Engineer: The target is a SpoIIAA-like protein from Hymenobacter, possibly just one domain of it, and the binder is a nanobody.

Target sequence: MPFLTSALYFENAVGKLYEQADKYAYVQYKPGKRALPDLQVFLTQLAQLLQRRAWYKMLTDQRQMAQFTQEERLWIRDTWLTGPQAVSHKVLAAVLLPEDVFARLSMKLVMNETQEGMLVYHIFGNEQEAATWLRRI

Starting nanobody: QVQLVESGGGLVQAGGSLRLSCAASGSTSNVLVSGWYRQAPGKQRELVATITSGGITNYADSVKGRFTISRDNAKNTVYLQMNSLKPEDTAVYYCRHDSLEFSFLFEYWGQGTQVTVSS

The predicted pose of the binder on its target:
């Protein structure tokens, strides 16, 4: 299977961060409610991993998680994305979404590349397609 | 930043109709799915209807054929047309948006609007 050589970098109640042999971070979110301090630590570790490895690619696996709440969104947008750990380089992200969300998307939206500041991302239906895309880029 | 505001609730006799509106204020990018949920007293919140950015709809079995979800992109508003209302449709109705922003899947909820159907 596609992640034969992966190493766990960090884990807490929010999720797991893996270093992948193909030089991208695999961000796997867990189900259930989150405490904001745990999310803050988790995302800080992600930023540090990307900077430490000089990697600017990630697979963000949101398939098993509850969507981010308003409190989490405000912190992510207002603090984490704009803080001193914000990456000054383009970051490429492959995004996996919960199946009930993904199954209802139009194919046009799934095929489109999205750019928001220094982040470029695509939505994928499965991990294999996401990993293949990250390797070609 | 983004606020969802529901309107159109009220008291109606069984067999009647109501149209709920959910207006989004502020800027929201990449709204993937919008929906209506409802919660009756003492019950868990349940899905009523969803509509994707591409117009694909889905309905709970209990409302199929009676309720219609639609979207007016120019007004940034999602509607729920509720026909042939029954007392069991009595609940607070909530609007929800799921958006993908900076690769994060975010949820937004409205405050809710009361619908009461009298027999």

What does the site look like?

Analyst: It spans helices, strands and loops, mixing hydrophobic side chains with charged ones such as target Arg73, Arg77, Arg104 and Glu116. Numbering is sequential along each chain, not an antibody scheme. Nothing here is measured in a lab: the structures are computed, and each effect is judged from the predicted interface.

Engineer: Binder Phe102, in CDR3, rests on target Leu81 and Glu116, with a backbone hydrogen bond to the latter. Neighbouring Ser103 touches target Tyr121, and its backbone bonds to Gln62. After changing both to Asn, how well does the nanobody bind?

Analyst: Far less well, by the prediction. No reliable pose emerges, and either substitution could be responsible. The starting nanobody remains the working design.

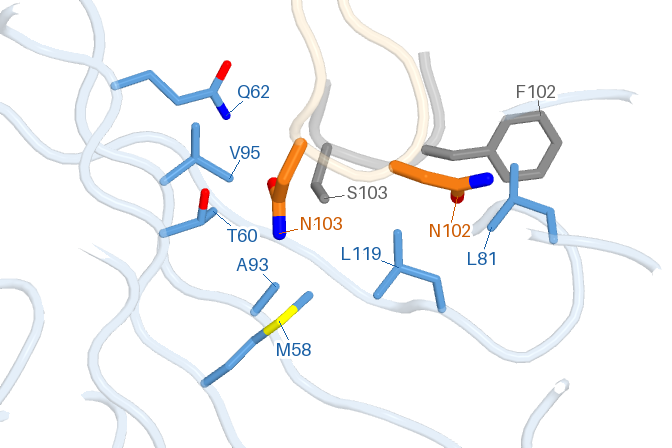
Phe102 to Asn and Ser103 to Asn, overlaid on the earlier pose near target Gln62, Leu81 and Leu119, with old side chains gray, new ones orange and target residues blue. In every panel, a dashed line is a polar contact in that particular model; the text goes by what most predictions agree on, which may be fewer bonds.

Engineer: Could Phe102 to Asn alone, beside target Leu81 and Glu116, boost binding?

Analyst: No, it is predicted to reduce binding sharply, again without a convincing pose. A small polar amide presumably cannot replace the ring's hydrophobic packing.

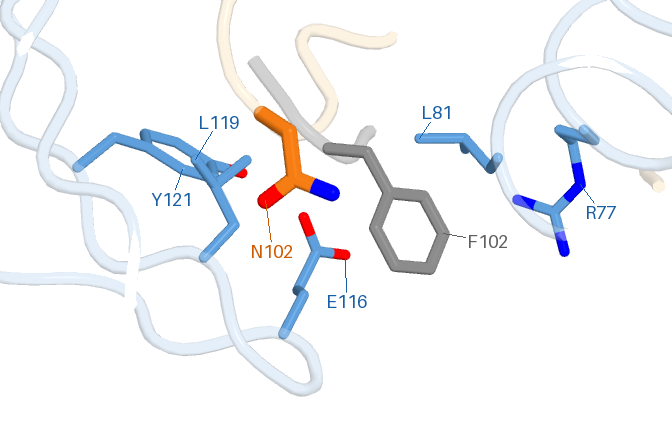
Phe102 to Asn, overlaid on the earlier pose near target Arg77, Leu81 and Glu116.

Engineer: Binder Leu105, also in CDR3, lies against target Gln67, Leu97 and Pro98, with backbone bonds to Gln62 and Phe68. Briefly, Leu105 to Asn and binding?

Analyst: It is predicted to impair it severely, leaving the placement uncertain. Asn resembles Leu in size, so polarity is the likely problem.

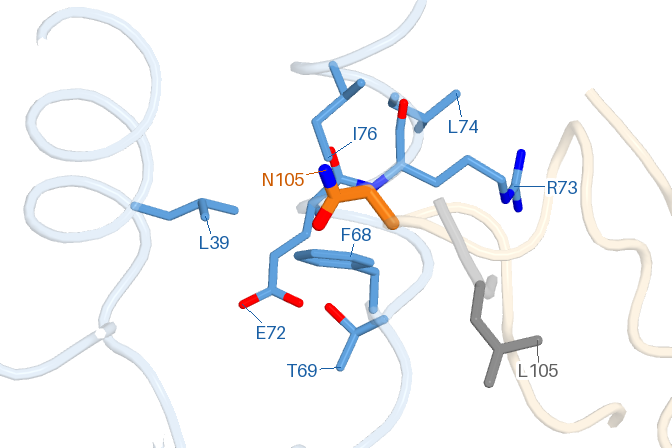
Leu105 to Asn, overlaid on the earlier pose near target Phe68, Arg73 and Ile76.

Engineer: How should Leu105 to Tyr, at that same spot, plus Asn30 to Trp rank against the working design? Asn30, in CDR1, hydrogen-bonds to target Tyr121.

Analyst: About level in predicted binding, so neither is kept. Trp30 covers target Thr114, Tyr121 and Ile123, while Tyr105 meets Leu97, Pro98 and Val101. The new packing may offset lost hydrogen bonds, and Tyr, unlike Asn, offers a broad nonpolar face.

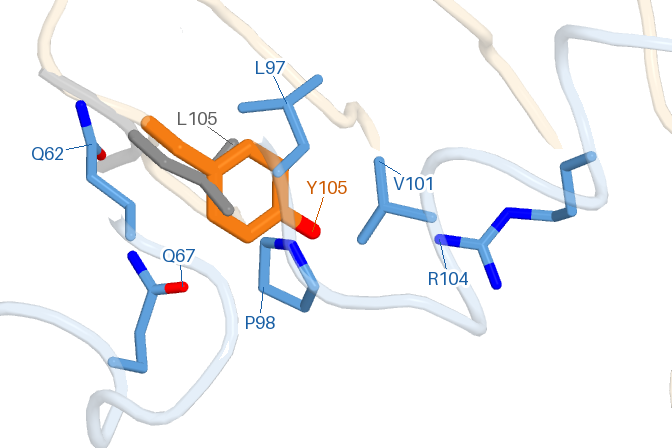
Leu105 to Tyr, with target Leu97, Pro98 and Val101.

Engineer: Is Ser103 to Gly harmful or helpful, given the serine's contacts with target Gln62 and Tyr121?

Analyst: Neither, by the prediction, and Ser stays. Gly loses the Tyr121 contact but keeps the backbone bond to Gln62, suggesting that the main chain matters more here than the hydroxyl.

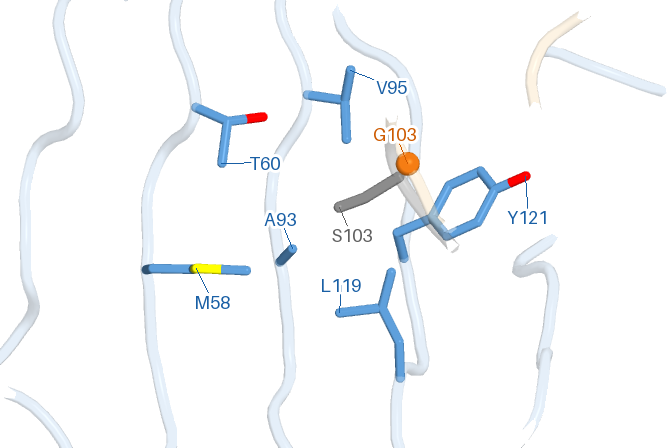
Ser103 to Gly, with target Met58, Thr60 and Tyr121.

Engineer: Take Phe102 to Leu, by target Leu81, with Leu105 to Asn, by target Leu97 and Pro98. Does that design gain or lose affinity?

Analyst: It is predicted to lose a great deal, with no dependable pose. Asn105 does that alone, so this says little about Leu102.

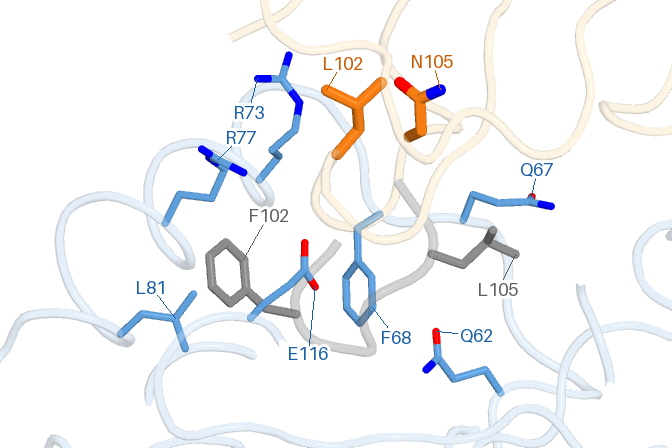
Phe102 to Leu and Leu105 to Asn, overlaid on the earlier pose near target Gln62, Phe68 and Leu81.

Engineer: Binder Leu100, in CDR3, sits on target Tyr121 and Ile123, its backbone bonded to Tyr121. After Leu100 to Val, plus Ser103 to Asn by target Gln62, how is binding?

Analyst: It is expected to be much weaker, and the pose is unresolved. Val may fall short of its partners, or Asn may crowd a spot where Ser and Gly fit. Neither substitution is isolated.

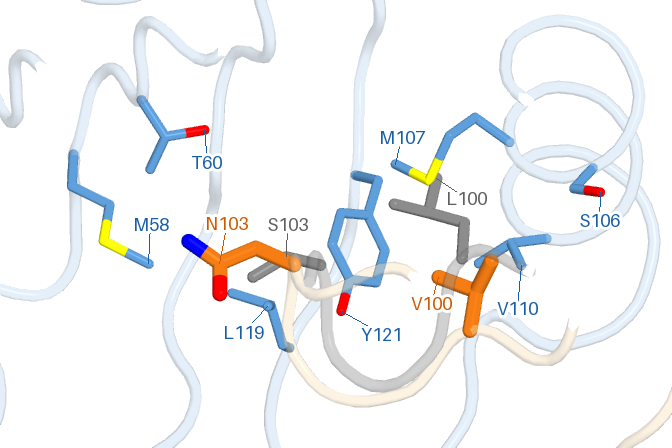
Leu100 to Val and Ser103 to Asn, with target Met58, Val110 and Tyr121.

Engineer: Binder Thr52, in CDR2, leans on target Arg104 and hydrogen-bonds to its backbone. Could Thr52 to Val strengthen binding?

Analyst: No, predicted binding stays about level, so Thr remains. The similarly shaped Val still touches target Arg104, and the hydrogen bond seems dispensable.

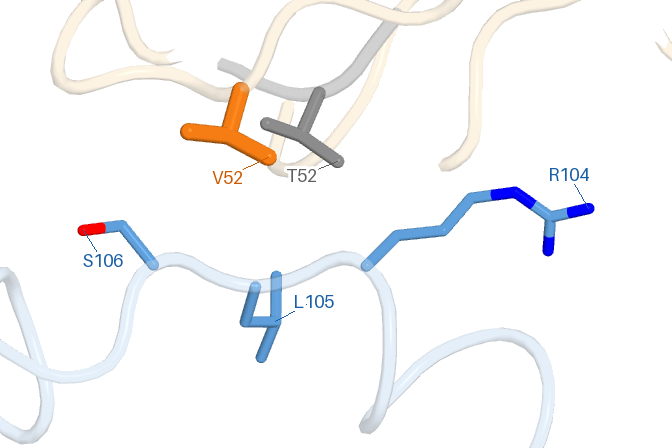
Thr52 to Val, with target Arg104, Leu105 and Ser106.

Engineer: Binder Leu32, in CDR1, contacts target Leu105 and Leu109. Binder Phe104, in CDR3, nestles among target Leu43, Phe68, Ile76 and Trp80. What do Leu32 to Ile and Phe104 to Leu do to binding?

Analyst: They are predicted to improve it, and both enter the working design. Ile32 retains target Leu105, and Leu104 meets target Tyr29, Phe68 and Ile76. Three hydrogen bonds disappear elsewhere, so a better hydrophobic fit may be the reason, though the credit cannot be divided.

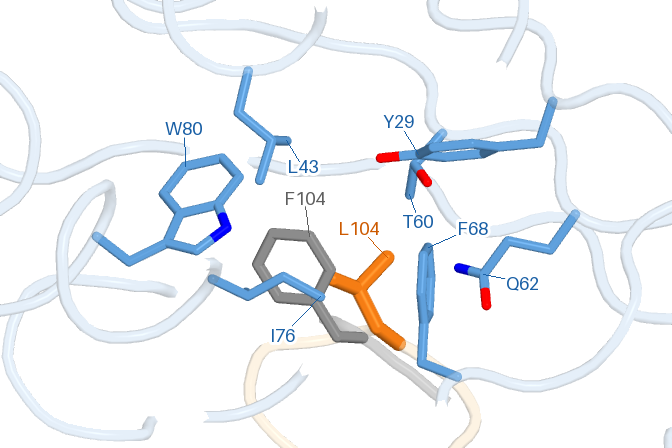
Phe104 to Leu, with target Tyr29, Phe68, Ile76 and Trp80.

Engineer: Binder Arg96, in CDR3, now only grazes target Gln67, while Phe102 lies against target Arg73, Arg77 and Leu81. Where does Arg96 to Trp with Phe102 to Tyr rank?

Analyst: Far below the working design in predicted binding, with no trustworthy pose. Trp's bulk or Tyr's hydroxyl could be hard to accommodate, but the pair does not reveal which.

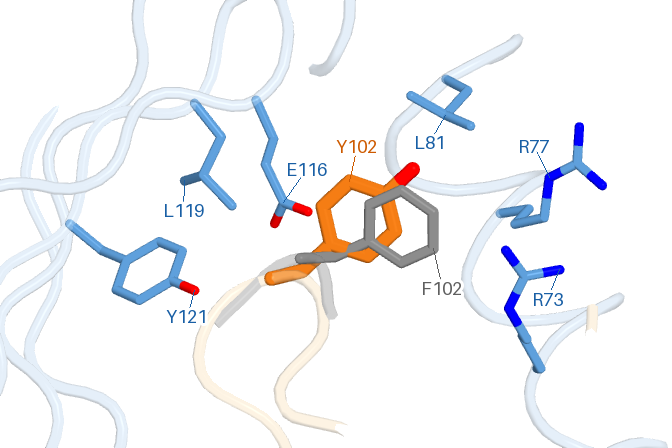
Phe102 to Tyr, overlaid on the earlier pose near target Arg73, Arg77 and Leu81.

Engineer: Binder Glu101, in CDR3, now forms a salt bridge with target Arg73. Does Glu101 to Leu hurt or help?

Analyst: It helps, according to the prediction, and joins the working design. Leu101 settles against target Arg77 and Leu81. Arginine has a nonpolar stalk, and covering that and Leu81 may be worth more than a charge pair competing with water.

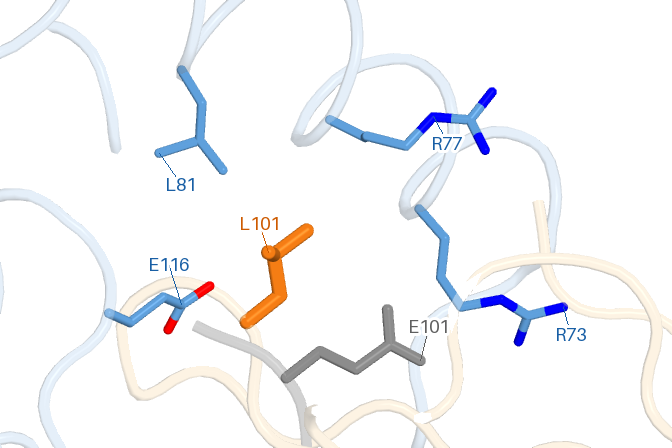
Glu101 to Leu, with target Arg73, Arg77 and Leu81.

Engineer: Binder Leu101 has those two partners, and Leu104 has target Tyr29, Phe68 and Ile76. Tell me whether Leu101 to Met with Leu104 to Val gains or loses affinity.

Analyst: Predicted affinity drops steeply, and no clear pose survives. Val may underfill its pocket, or flexible Met may pack poorly. Either way, staying hydrophobic is apparently not enough.

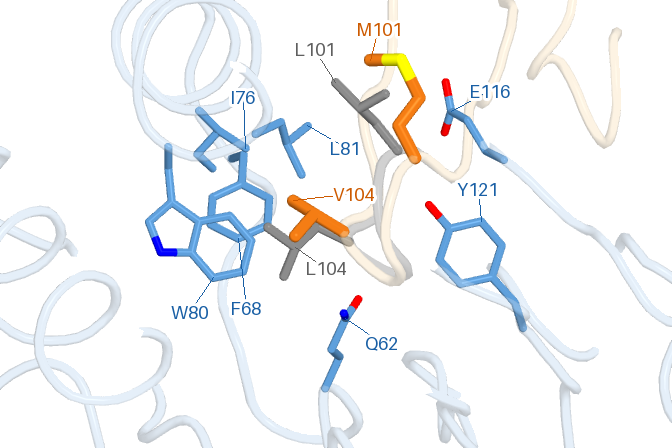
Leu101 to Met and Leu104 to Val, with target Phe68, Ile76, Trp80 and Leu81.

Engineer: Binder Asp98, in CDR3, touches target Val101 and makes a salt bridge with target Arg104. How is binding after Asp98 to Tyr?

Analyst: Far worse, as modelled. Tyr still reaches target Val101, but the salt bridge is gone. This charge may matter more than Glu101's because binder Arg96 is also near target Arg104, and Asp could ease their repulsion.

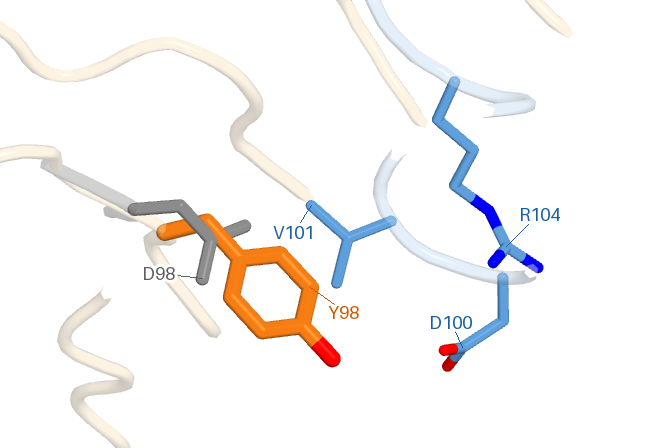
Asp98 to Tyr, with target Asp100, Val101 and Arg104.

Engineer: Binder Thr52 now rests on target Leu105, and binder Leu104 on target Tyr29, Phe68 and Ile76. Could Thr52 to Lys with Leu104 to Phe boost binding?

Analyst: No, the pair is predicted to reduce it. Lys52 bonds to the backbone of target Ser106, and Phe104 regains its original partners, but binder Val33 and Ile56 each lose a contact. That fits a preference for Leu104, although Lys52 could equally be the cause.

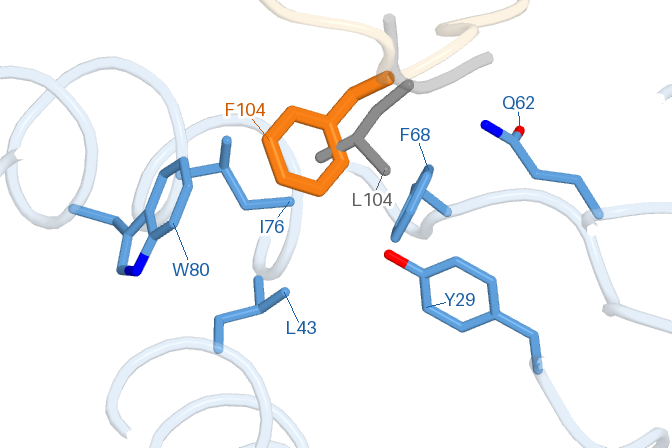
Leu104 to Phe, with target Leu43, Phe68, Ile76 and Trp80.

Engineer: Binder Arg96 sits near the like charge of target Arg104. Binder Phe102 contacts target Trp80, Leu81 and Leu119, its backbone bonded to Glu116. Briefly, Arg96 to Tyr with Phe102 to Met?

Analyst: That is expected to impair binding greatly. Yet Tyr96 lies against target Arg104 without the repulsion, and Met102 keeps the ring's partners. The contacts do not explain the loss.

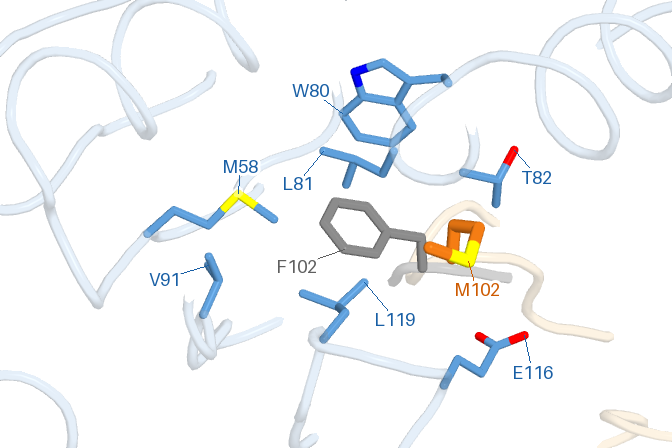
Phe102 to Met, with target Trp80, Leu81, Glu116 and Leu119.

Engineer: Which design is best overall?

Analyst: The one carrying Leu32 to Ile, Glu101 to Leu and Phe104 to Leu. It is predicted to bind far better than the start, with moderate confidence in its interface.

Final nanobody: QVQLVESGGGLVQAGGSLRLSCAASGSTSNVIVSGWYRQAPGKQRELVATITSGGITNYADSVKGRFTISRDNAKNTVYLQMNSLKPEDTAVYYCRHDSLLFSLLFEYWGQGTQVTVSS

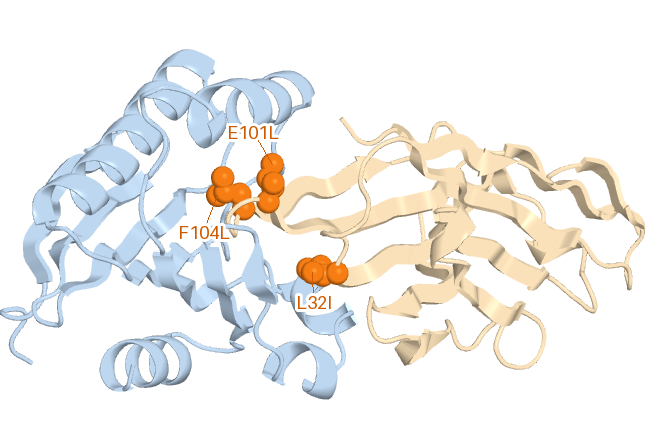
The whole final complex, with the target pale blue, the binder pale orange and the changed side chains as orange spheres.

Engineer: So what does this target want from a binder?

Analyst: The predictions favor a largely hydrophobic CDR3: Leu100 on target Tyr121 and Ile123, Leu101 on target Arg77 and Leu81, Phe102 on target Trp80, Leu81 and Leu119, and Leu104 among target Tyr29, Phe68 and Ile76. Binder position 105 suits Leu, or perhaps Tyr, and position 103 a small residue whose backbone bonds to target Gln62. Binder Asp98 should stay acidic, facing target Arg104. Outside CDR3, Ile32 covers target Leu105 and Leu109, and binder position 52 accepts Thr or Val.

They disfavor Asn at binder positions 102 or 105, and Tyr at 98. Every design that replaces Phe102 fares much worse. Aromatics at 96, Val at 100 or 104, Met at 101, Asn at 103 and Lys at 52 also warrant caution, though each appears only alongside another substitution.